Q: How does this starting nanobody sit on its target, a DUF5082 domain-containing protein from Listeria?

Target: MDEQMKKQQKSIYESKKRRLNAKSSTCGSCIADLKKAHTNLEAKIRDWETHKSKVYTGITGEIFVQNVFEGVVARELSKEFPESVKVMDDNITKAKEICNEVNQQIQSLQSLQSIINVDINSINNKIANL

Starting nanobody: EVQLVESGGGVVQPGGSLRLSCAASGFTFSDSIMYWYRQAAGIERELIASITGNGIALYVDSVKGRFTISRDNSENTMYLQMNSLRAEDTGLYYCARQEFSSGSYDSYNPDANLYWGQGTLVTVSS

In silico complex, binder last:
Amino acid sequence: MDEQMKKQQKSIYESKKRRLNAKSSTCGSCIADLKKAHTNLEAKIRDWETHKSKVYTGITGEIFVQNVFEGVVARELSKEFPESVKVMDDNITKAKEICNEVNQQIQSLQSLQSIINVDINSINNKIANL
Amino acid sequence: EVQLVESGGGVVQPGGSLRLSCAASGFTFSDSIMYWYRQAAGIERELIASITGNGIALYVDSVKGRFTISRDNSENTMYLQMNSLRAEDTGLYYCARQEFSSGSYDSYNPDANLYWGQGTLVTVSS
């Protein structure tokens, strides 16, 4: 391979490396954003579980302790309470599923970065052998 | 507890094929990204392929088009179909998974260490 062709080949390799590095940098930014989103969603799930506990304890405690609740109001609250807890449970379950999907996306992006790093190292070796 | 057992390595001529298996136990396999690494003599272990829990595969350029990673979540097993083998593919092949805490939404740790199997030897020589 003459010197002009070596120079041209090196330019091609350097261009590919620049594209791979840019892709890896974008992955890193997405990972950071997804980690923040995961942490925030995790915190909200804990808050929702706490709120559900307070609603459950508050309603069952108030209805039971307050024999003085008007009979109709207490009966209506007793009927609606299981449905409200079920809706909250369903929403918490959906949120946990989204949290798991965010984890999967983070891991997938980390895997892509690892693949990119191996390919960059391979290109560096090819350049060194020109 | 966590166990990864590779098998299927052997001696093959250039252009030949091998199918590696990785039997996994001790974790929720279907939720885990799984990896294949290889190590040639005198070289550090390098990642060659990955597969997500739902089957999305990625490959390094040196094996793309020749190797196929797959998984069977019902059997807790990952596979690497290696075709058009070359002498430079010779090495010890490891499966790996990323460790993280139980309950992925409660205890995600993106810096968790990889668990490794014992490896299976692939020799490509004439």
């Amino acid at each position: 391979m003459d010197e002009q062709m070596k120079k041209q080949q090196k330019s091609i390799y350097e261009s590919k490396k620049r594209r791979l590095n840019a892709k890896s940098s974008t992955c890193g930014s997405c990972i950071a954003d997804l980690k923040k989103a995961h942490t925030n969603l995790e915190a909200k799930i804990r808050d929702w579980e706490t709120h559900k506990s307070k609603v459950y304890t508050g309603i069952t405690g108030e209805i039971f302790v307050q024999n003085v609740f008007e009979g109709v109001v207490a009966r209506e609250l007793s009927k609606e309470f299981p449905e409200s807890v079920k809706v909250m449970d369903d929403n918490i379950t959906k949120a946990k599923e989204i949290c798991n999907e965010v984890n999967q996306q983070i891991q997938s992006l980390q895997s892509l970065q690892s693949i990119i790093n191996v390919d960059i190292n391979s290109i560096n070796n090819k350049i060194a052998n020109l | 507890e966590v166990q990864l057992v590779e098998s299927g390595g052997g001696v093959v001529q250039p252009g030949g094929s091998l199918r590696l298996s990785c039997a996994a136990s001790g974790f929720t396999f279907s939720d885990s990204i799984m990896y294949w690494y290889r190590q040639a003599a005198g070289i550090e272990r390098e990642l060659i392929a990955s597969i997500t829990g739902n089957g999305i595969a990625l490959y390094v350029d040196s094996v793309k088009g020749r190797f196929t990673i797959s998984r069977d979540n019902s059997e807790n097993t990952m596979y690497l179909q290696m075709n058009s083998l070359r002498a430079e593919d010779t090495g010890l092949y490891y499966c790996a998974r990323q460790e993280f805490s139980s309950g992925s939404y409660d205890s995600y740790n993106p810096d968790a260490n990889l668990y490794w199997g014992q490896g299976t030897l692939v020799t490509v020589s004439s």

A: All structures and binding effects here are computed, not measured. Numbering is sequential along each chain, without an antibody scheme.

The nanobody lies against a helical surface. Its framework residues Leu47 and Val60 cover target Ile115, CDR1 Ile33 meets target Gln107, and CDR2 Ser50 hydrogen-bonds to target Ser111. CDR3 reaches across to target His38 and Glu42.

Q: Is the Y108S candidate predicted to be the better binder?

A: No, predicted far worse, so the start remains the parent. CDR3 Tyr108 rests against target His38 and Ile106, whereas the serine candidate has no reliable placement. This starting arrangement may depend on the ring's packing.

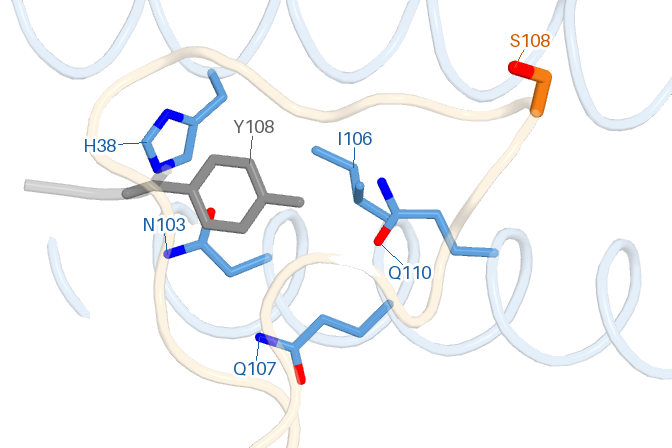
Y108S on the parent's pose, with the old side chain gray, the new one orange, and target residues including His38 and Ile106 blue. Throughout, dashed lines are the polar contacts of just the one model drawn; a bond that most other predictions lack is treated as absent in the text.

Q: I only want improvements. Does S32D+L58A+F100V qualify?

A: It doesn't; predicted binding is flat, and the parent stays. CDR3 Val100 fits against target Gln104 and Gln107, where phenylalanine only grazes Gln107. However, CDR2 Ala58 gives up most of leucine's contact with target Leu112, and binder Ser50 loses its hydrogen bond. Gains and losses may cancel. CDR1 position 32 makes no lasting contact either way.

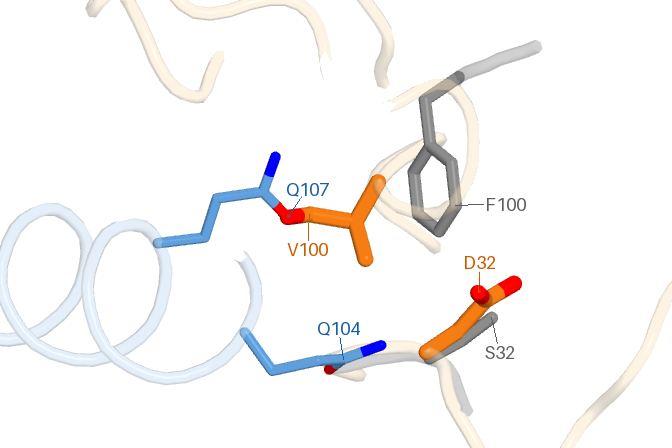
F100V and S32D, with target Gln104 and Gln107.

Q: Evaluate Q98L+Y105Q: better, worse or equivalent?

A: A worse binder by prediction, so it is dropped. In CDR3, Leu98 gains packing against target Gln107, but Gln105 loses the tyrosine's contacts with target Ile45, Lys96 and Cys99. That loss of nonpolar packing plausibly outweighs the gain.

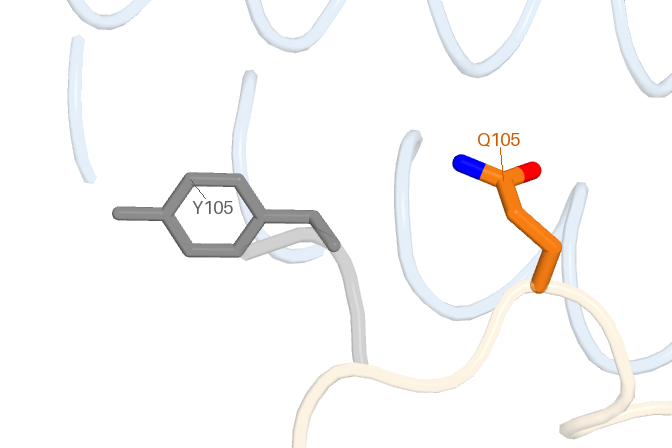
Y105Q, with no target residue close enough to draw.

Q: What is L58H+S102R+Y105L likely to do to binding?

A: Likely enhance it, and this candidate becomes the parent. CDR2 His58 keeps leucine's contact with target Leu112 while its polar ring hydrogen-bonds to target Ser108. In CDR3, the longer Arg102 bonds to target Asn100, where serine has no stable contact, and Leu105 leaves the tyrosine's partners for target His38. The pose shifts, and binder Asn54 gains a hydrogen bond to target Gln104. No single substitution can be credited.

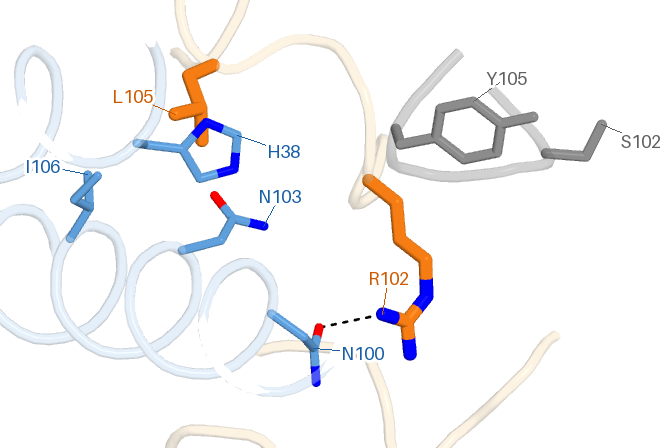
Y105L and S102R, with target His38, Asn100, Asn103 and Ile106.

Q: Is L105V predicted to bind better than this parent?

A: No, predicted comparable, so leucine stays. Valine keeps the contact with target His38 and adds Lys35 and Ile106, while binder Glu46 meets target Val118. Binder Asn54 and His58 lose their hydrogen bonds, perhaps offsetting the extra packing.

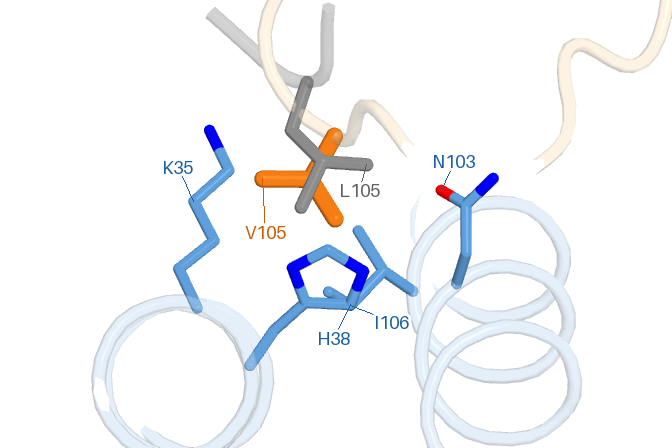
L105V, with target Lys35, His38, Asn103 and Ile106.

Q: Does N54R+Y108F qualify as an improvement?

A: It doesn't; modelled binding is level, and neither is kept. CDR2 Arg54 trades asparagine's hydrogen bond for glancing contact with target Glu101 and Gln104. In the shifted pose, binder Tyr108 lies against target Gln110. Phenylalanine keeps that contact and adds target Gln107, suggesting the hydroxyl is dispensable.

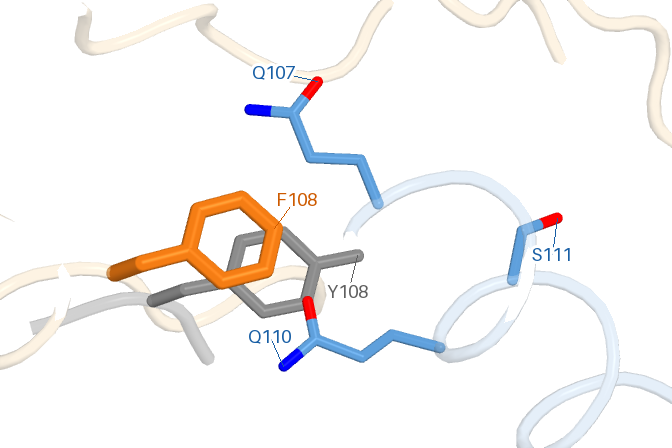
Y108F, with target Gln107, Gln110 and Ser111.

Q: Is Y59F+Y108T better, worse or equivalent?

A: Equivalent in the predictions, leaving the parent unchanged. Either ring at CDR2 position 59 only skims target Ile115 and Asp119. Binder Thr108 loses contact with target Gln110, and binder Asn54 loses its bond, while binder Leu105 gains a backbone hydrogen bond to target Lys35. The ring at 108 seems to matter less than in the starting pose.

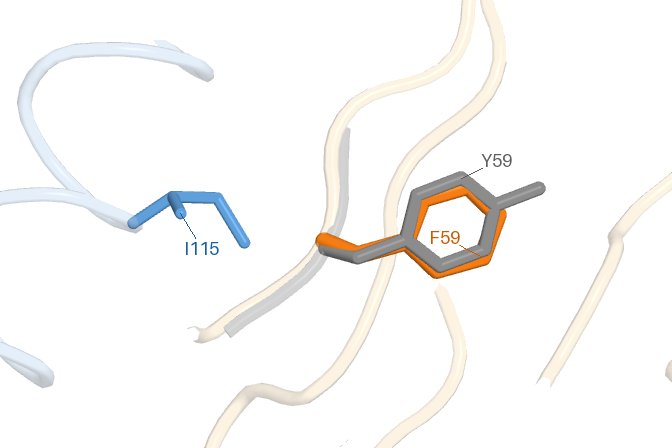
Y59F, with target Ile115.

Q: What should I expect from I33Y+F100D+Y108Q?

A: A large drop in predicted binding, so it is discarded. In the parent, CDR1 Ile33 and CDR3 Phe100 both lean on target Gln107, with Phe100 also meeting target Asn103 and Tyr108 meeting target Gln110. The candidate has no dependable pose. Crowding at 33 or burying a charge at 100 could be responsible, but the causes cannot be separated.

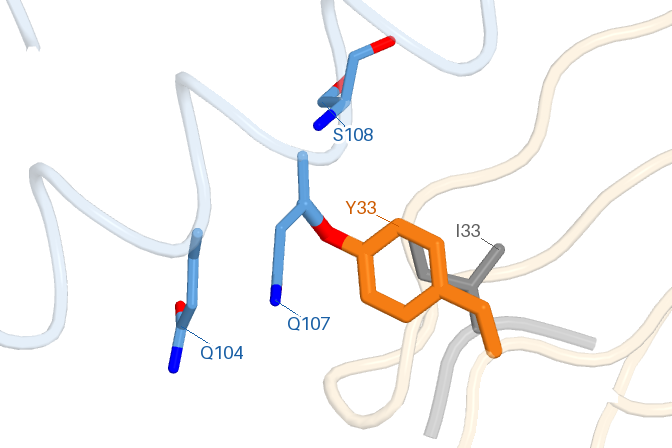
I33Y, with target Gln104, Gln107 and Ser108.

Q: Is H58A+L105Y predicted to be the better binder?

A: No, predicted comparable, and the parent stands. Binder Ala58 loses the bond to target Ser108 and most contact with Leu112, while binder Tyr105 rests on target Lys35 instead of His38. Binder Tyr35 gains contact with target Ser111, but binder Ser50 and Asn54 lose their hydrogen bonds. The contacts do not explain why these losses cost so little.

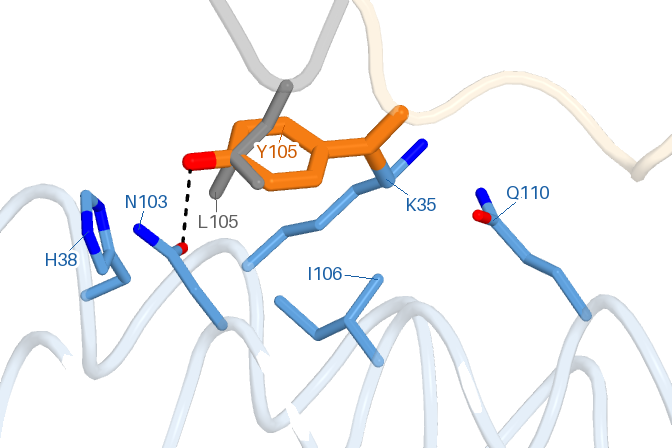
L105Y, with target residues including Lys35 and His38.

Q: Does S50V+F100V make the cut?

A: It does; predicted binding goes up, and both carry forward. CDR2 Val50 replaces serine's hydrogen bond to target Ser111 with packing against Ser111 and Ile115. CDR3 Val100 keeps target Gln107 and exchanges Asn103 for Gln104. Binder Asn54 and His58 lose their hydrogen bonds, so a better nonpolar fit may drive the gain. F100V also appears in an earlier neutral combination, but neither substitution is tested alone.

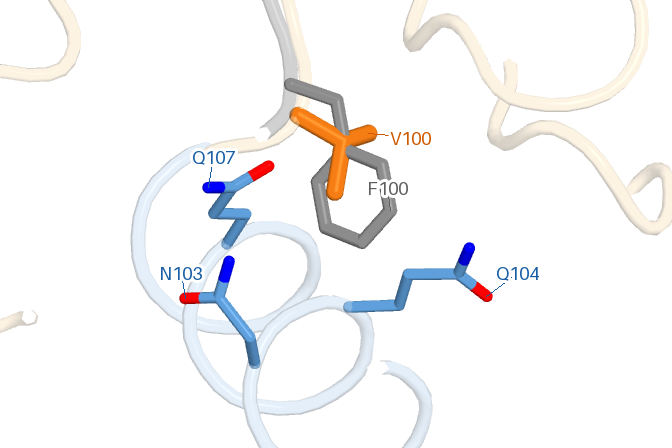
F100V, with target Asn103, Gln104 and Gln107.

Q: How does I56T compare: better, worse or equivalent?

A: Equivalent, as modelled, so isoleucine remains. Neither side chain at this CDR2 position holds a contact with the target, which probably explains why the added polarity matters little.

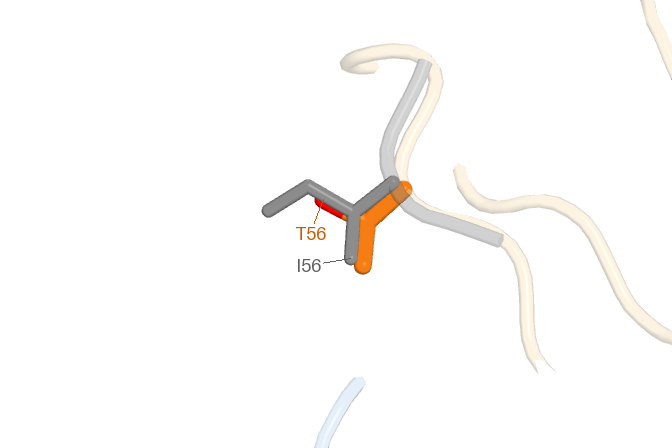
I56T, with no target residue near enough to show.

Q: What is E99R+S104T likely to do?

A: Likely nothing to predicted binding, so the parent is retained. In CDR3, Glu99 only brushes target Gln107, and Arg99 has no stable partner, nor does either residue at 104. Elsewhere, binder Tyr35 gains a hydrogen bond to target Ser111 as binder Leu105 loses contact with target Asn103.

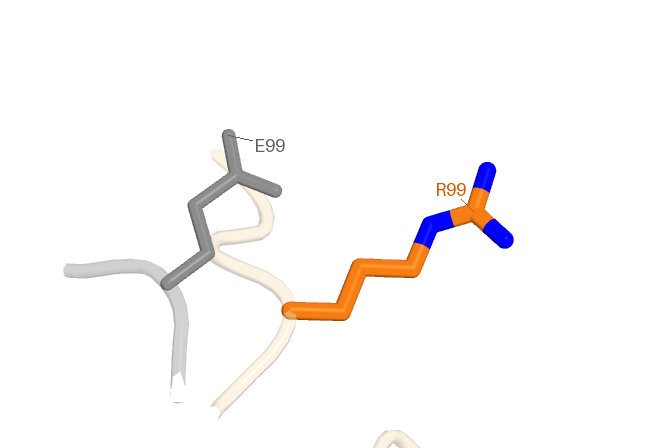
E99R, with no target residue within drawing range.

Q: Is the T52I candidate predicted to bind better?

A: Yes, predicted better, and it becomes the parent. CDR2 Thr52 meets target Ser108, while the larger, nonpolar isoleucine spans both Gln107 and Ser108. Binder Asn54 settles against target Gln104, and binder His58 hydrogen-bonds to the side chain and backbone of target Ser108, although binder Leu105 loses target Asn103. Fuller packing may seat the whole CDR2 loop better.

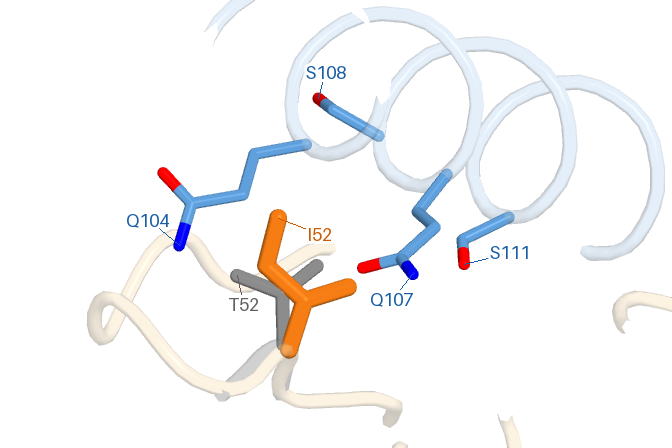
T52I, with target Gln104, Gln107, Ser108 and Ser111.

Q: Does Y59P+R102T qualify as a gain?

A: It doesn't; predicted binding falls sharply, and the parent stays. Binder Tyr59 and Arg102 make only marginal contact with target Ile115 and Asn100, respectively, yet the candidate cannot be placed with confidence. Those contacts hardly explain it. Proline may distort the strand leaving CDR2, though R102T could also contribute.

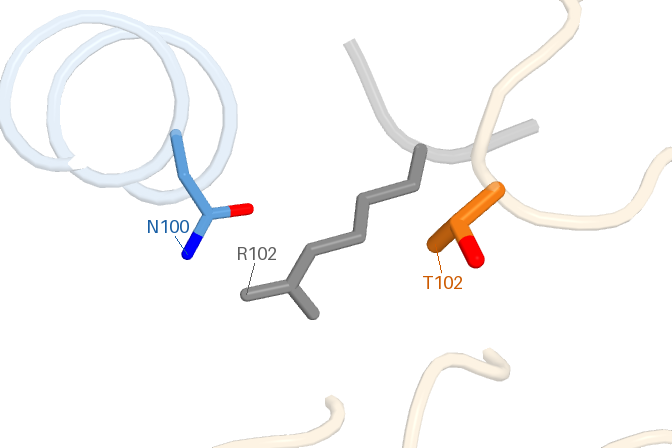
R102T on the parent's pose, with target Asn100.

Q: Evaluate I56V+G103L+Y108T: better, worse or equivalent?

A: Worse, according to the prediction, so it is set aside. CDR3 Gly103 makes a backbone hydrogen bond to target His38, whereas leucine instead lies against target Ile106, Gln107 and Gln110. Binder Thr108 loses target Gln110, and binder position 56 grazes target Ser108 either way. Earlier tolerance of Y108T and I56T points tentatively to losing the flexible glycine.

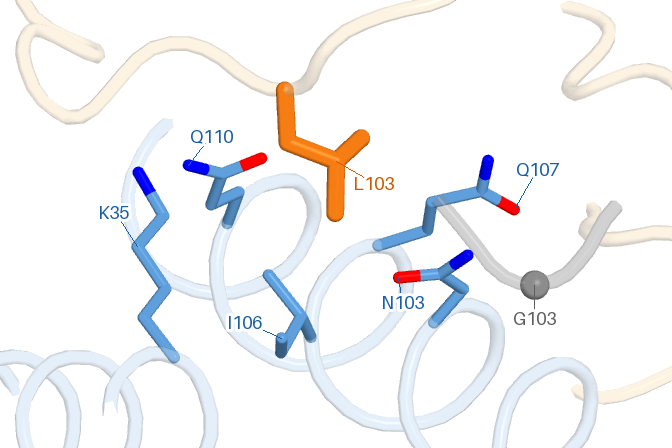
G103L, with target residues including Ile106, Gln107 and Gln110.

Q: Which design comes out best overall?

A: The one carrying S50V+T52I+L58H+F100V+S102R+Y105L. It is predicted to bind far better than the start, with moderate confidence in its interface.

Final nanobody: EVQLVESGGGVVQPGGSLRLSCAASGFTFSDSIMYWYRQAAGIERELIAVIIGNGIAHYVDSVKGRFTISRDNSENTMYLQMNSLRAEDTGLYYCARQEVSRGSLDSYNPDANLYWGQGTLVTVSS

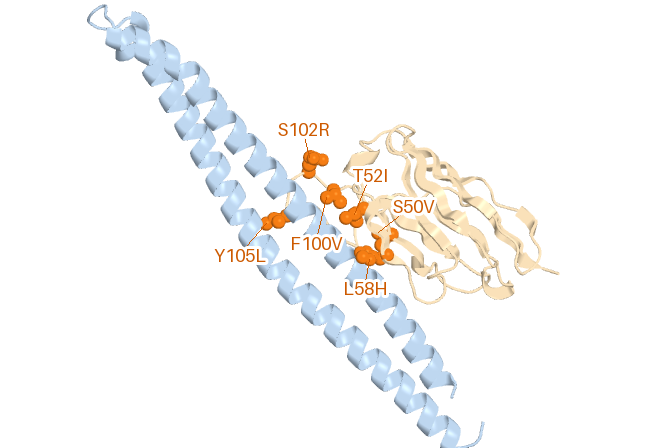
The whole final complex, with the target pale blue, the binder pale orange, and side chains that differ from the start as orange spheres.

Q: What does this target want from a binder?

A: The predictions favor aliphatic side chains along the target helix from Gln107 to Val118, supplied by binder Ile33, Leu47, Val50, Ile52 and Val60. Of the gains, only isoleucine at 52 is isolated. Beside this strip, binder Asn54 and His58 offer hydrogen bonds to target Gln104 and Ser108, though both can be replaced in some combinations.

In CDR3, the predictions favor glycine at 103 for its backbone bond to target His38, and a residue with nonpolar surface at 105, near target Lys35 and His38. Binder Val100 and Arg102 belong to favorable combinations. A ring at binder position 108 appears important in the starting pose and less so after the shift.

They argue against serine at 108 in that starting pose and, less certainly because the substitutions come in groups, against tyrosine at 33, proline at 59, aspartate at 100, threonine at 102, leucine at 103 and glutamine at 105. Changes at the binder's loosely engaged positions 32, 56, 99 and 104 show no predicted benefit.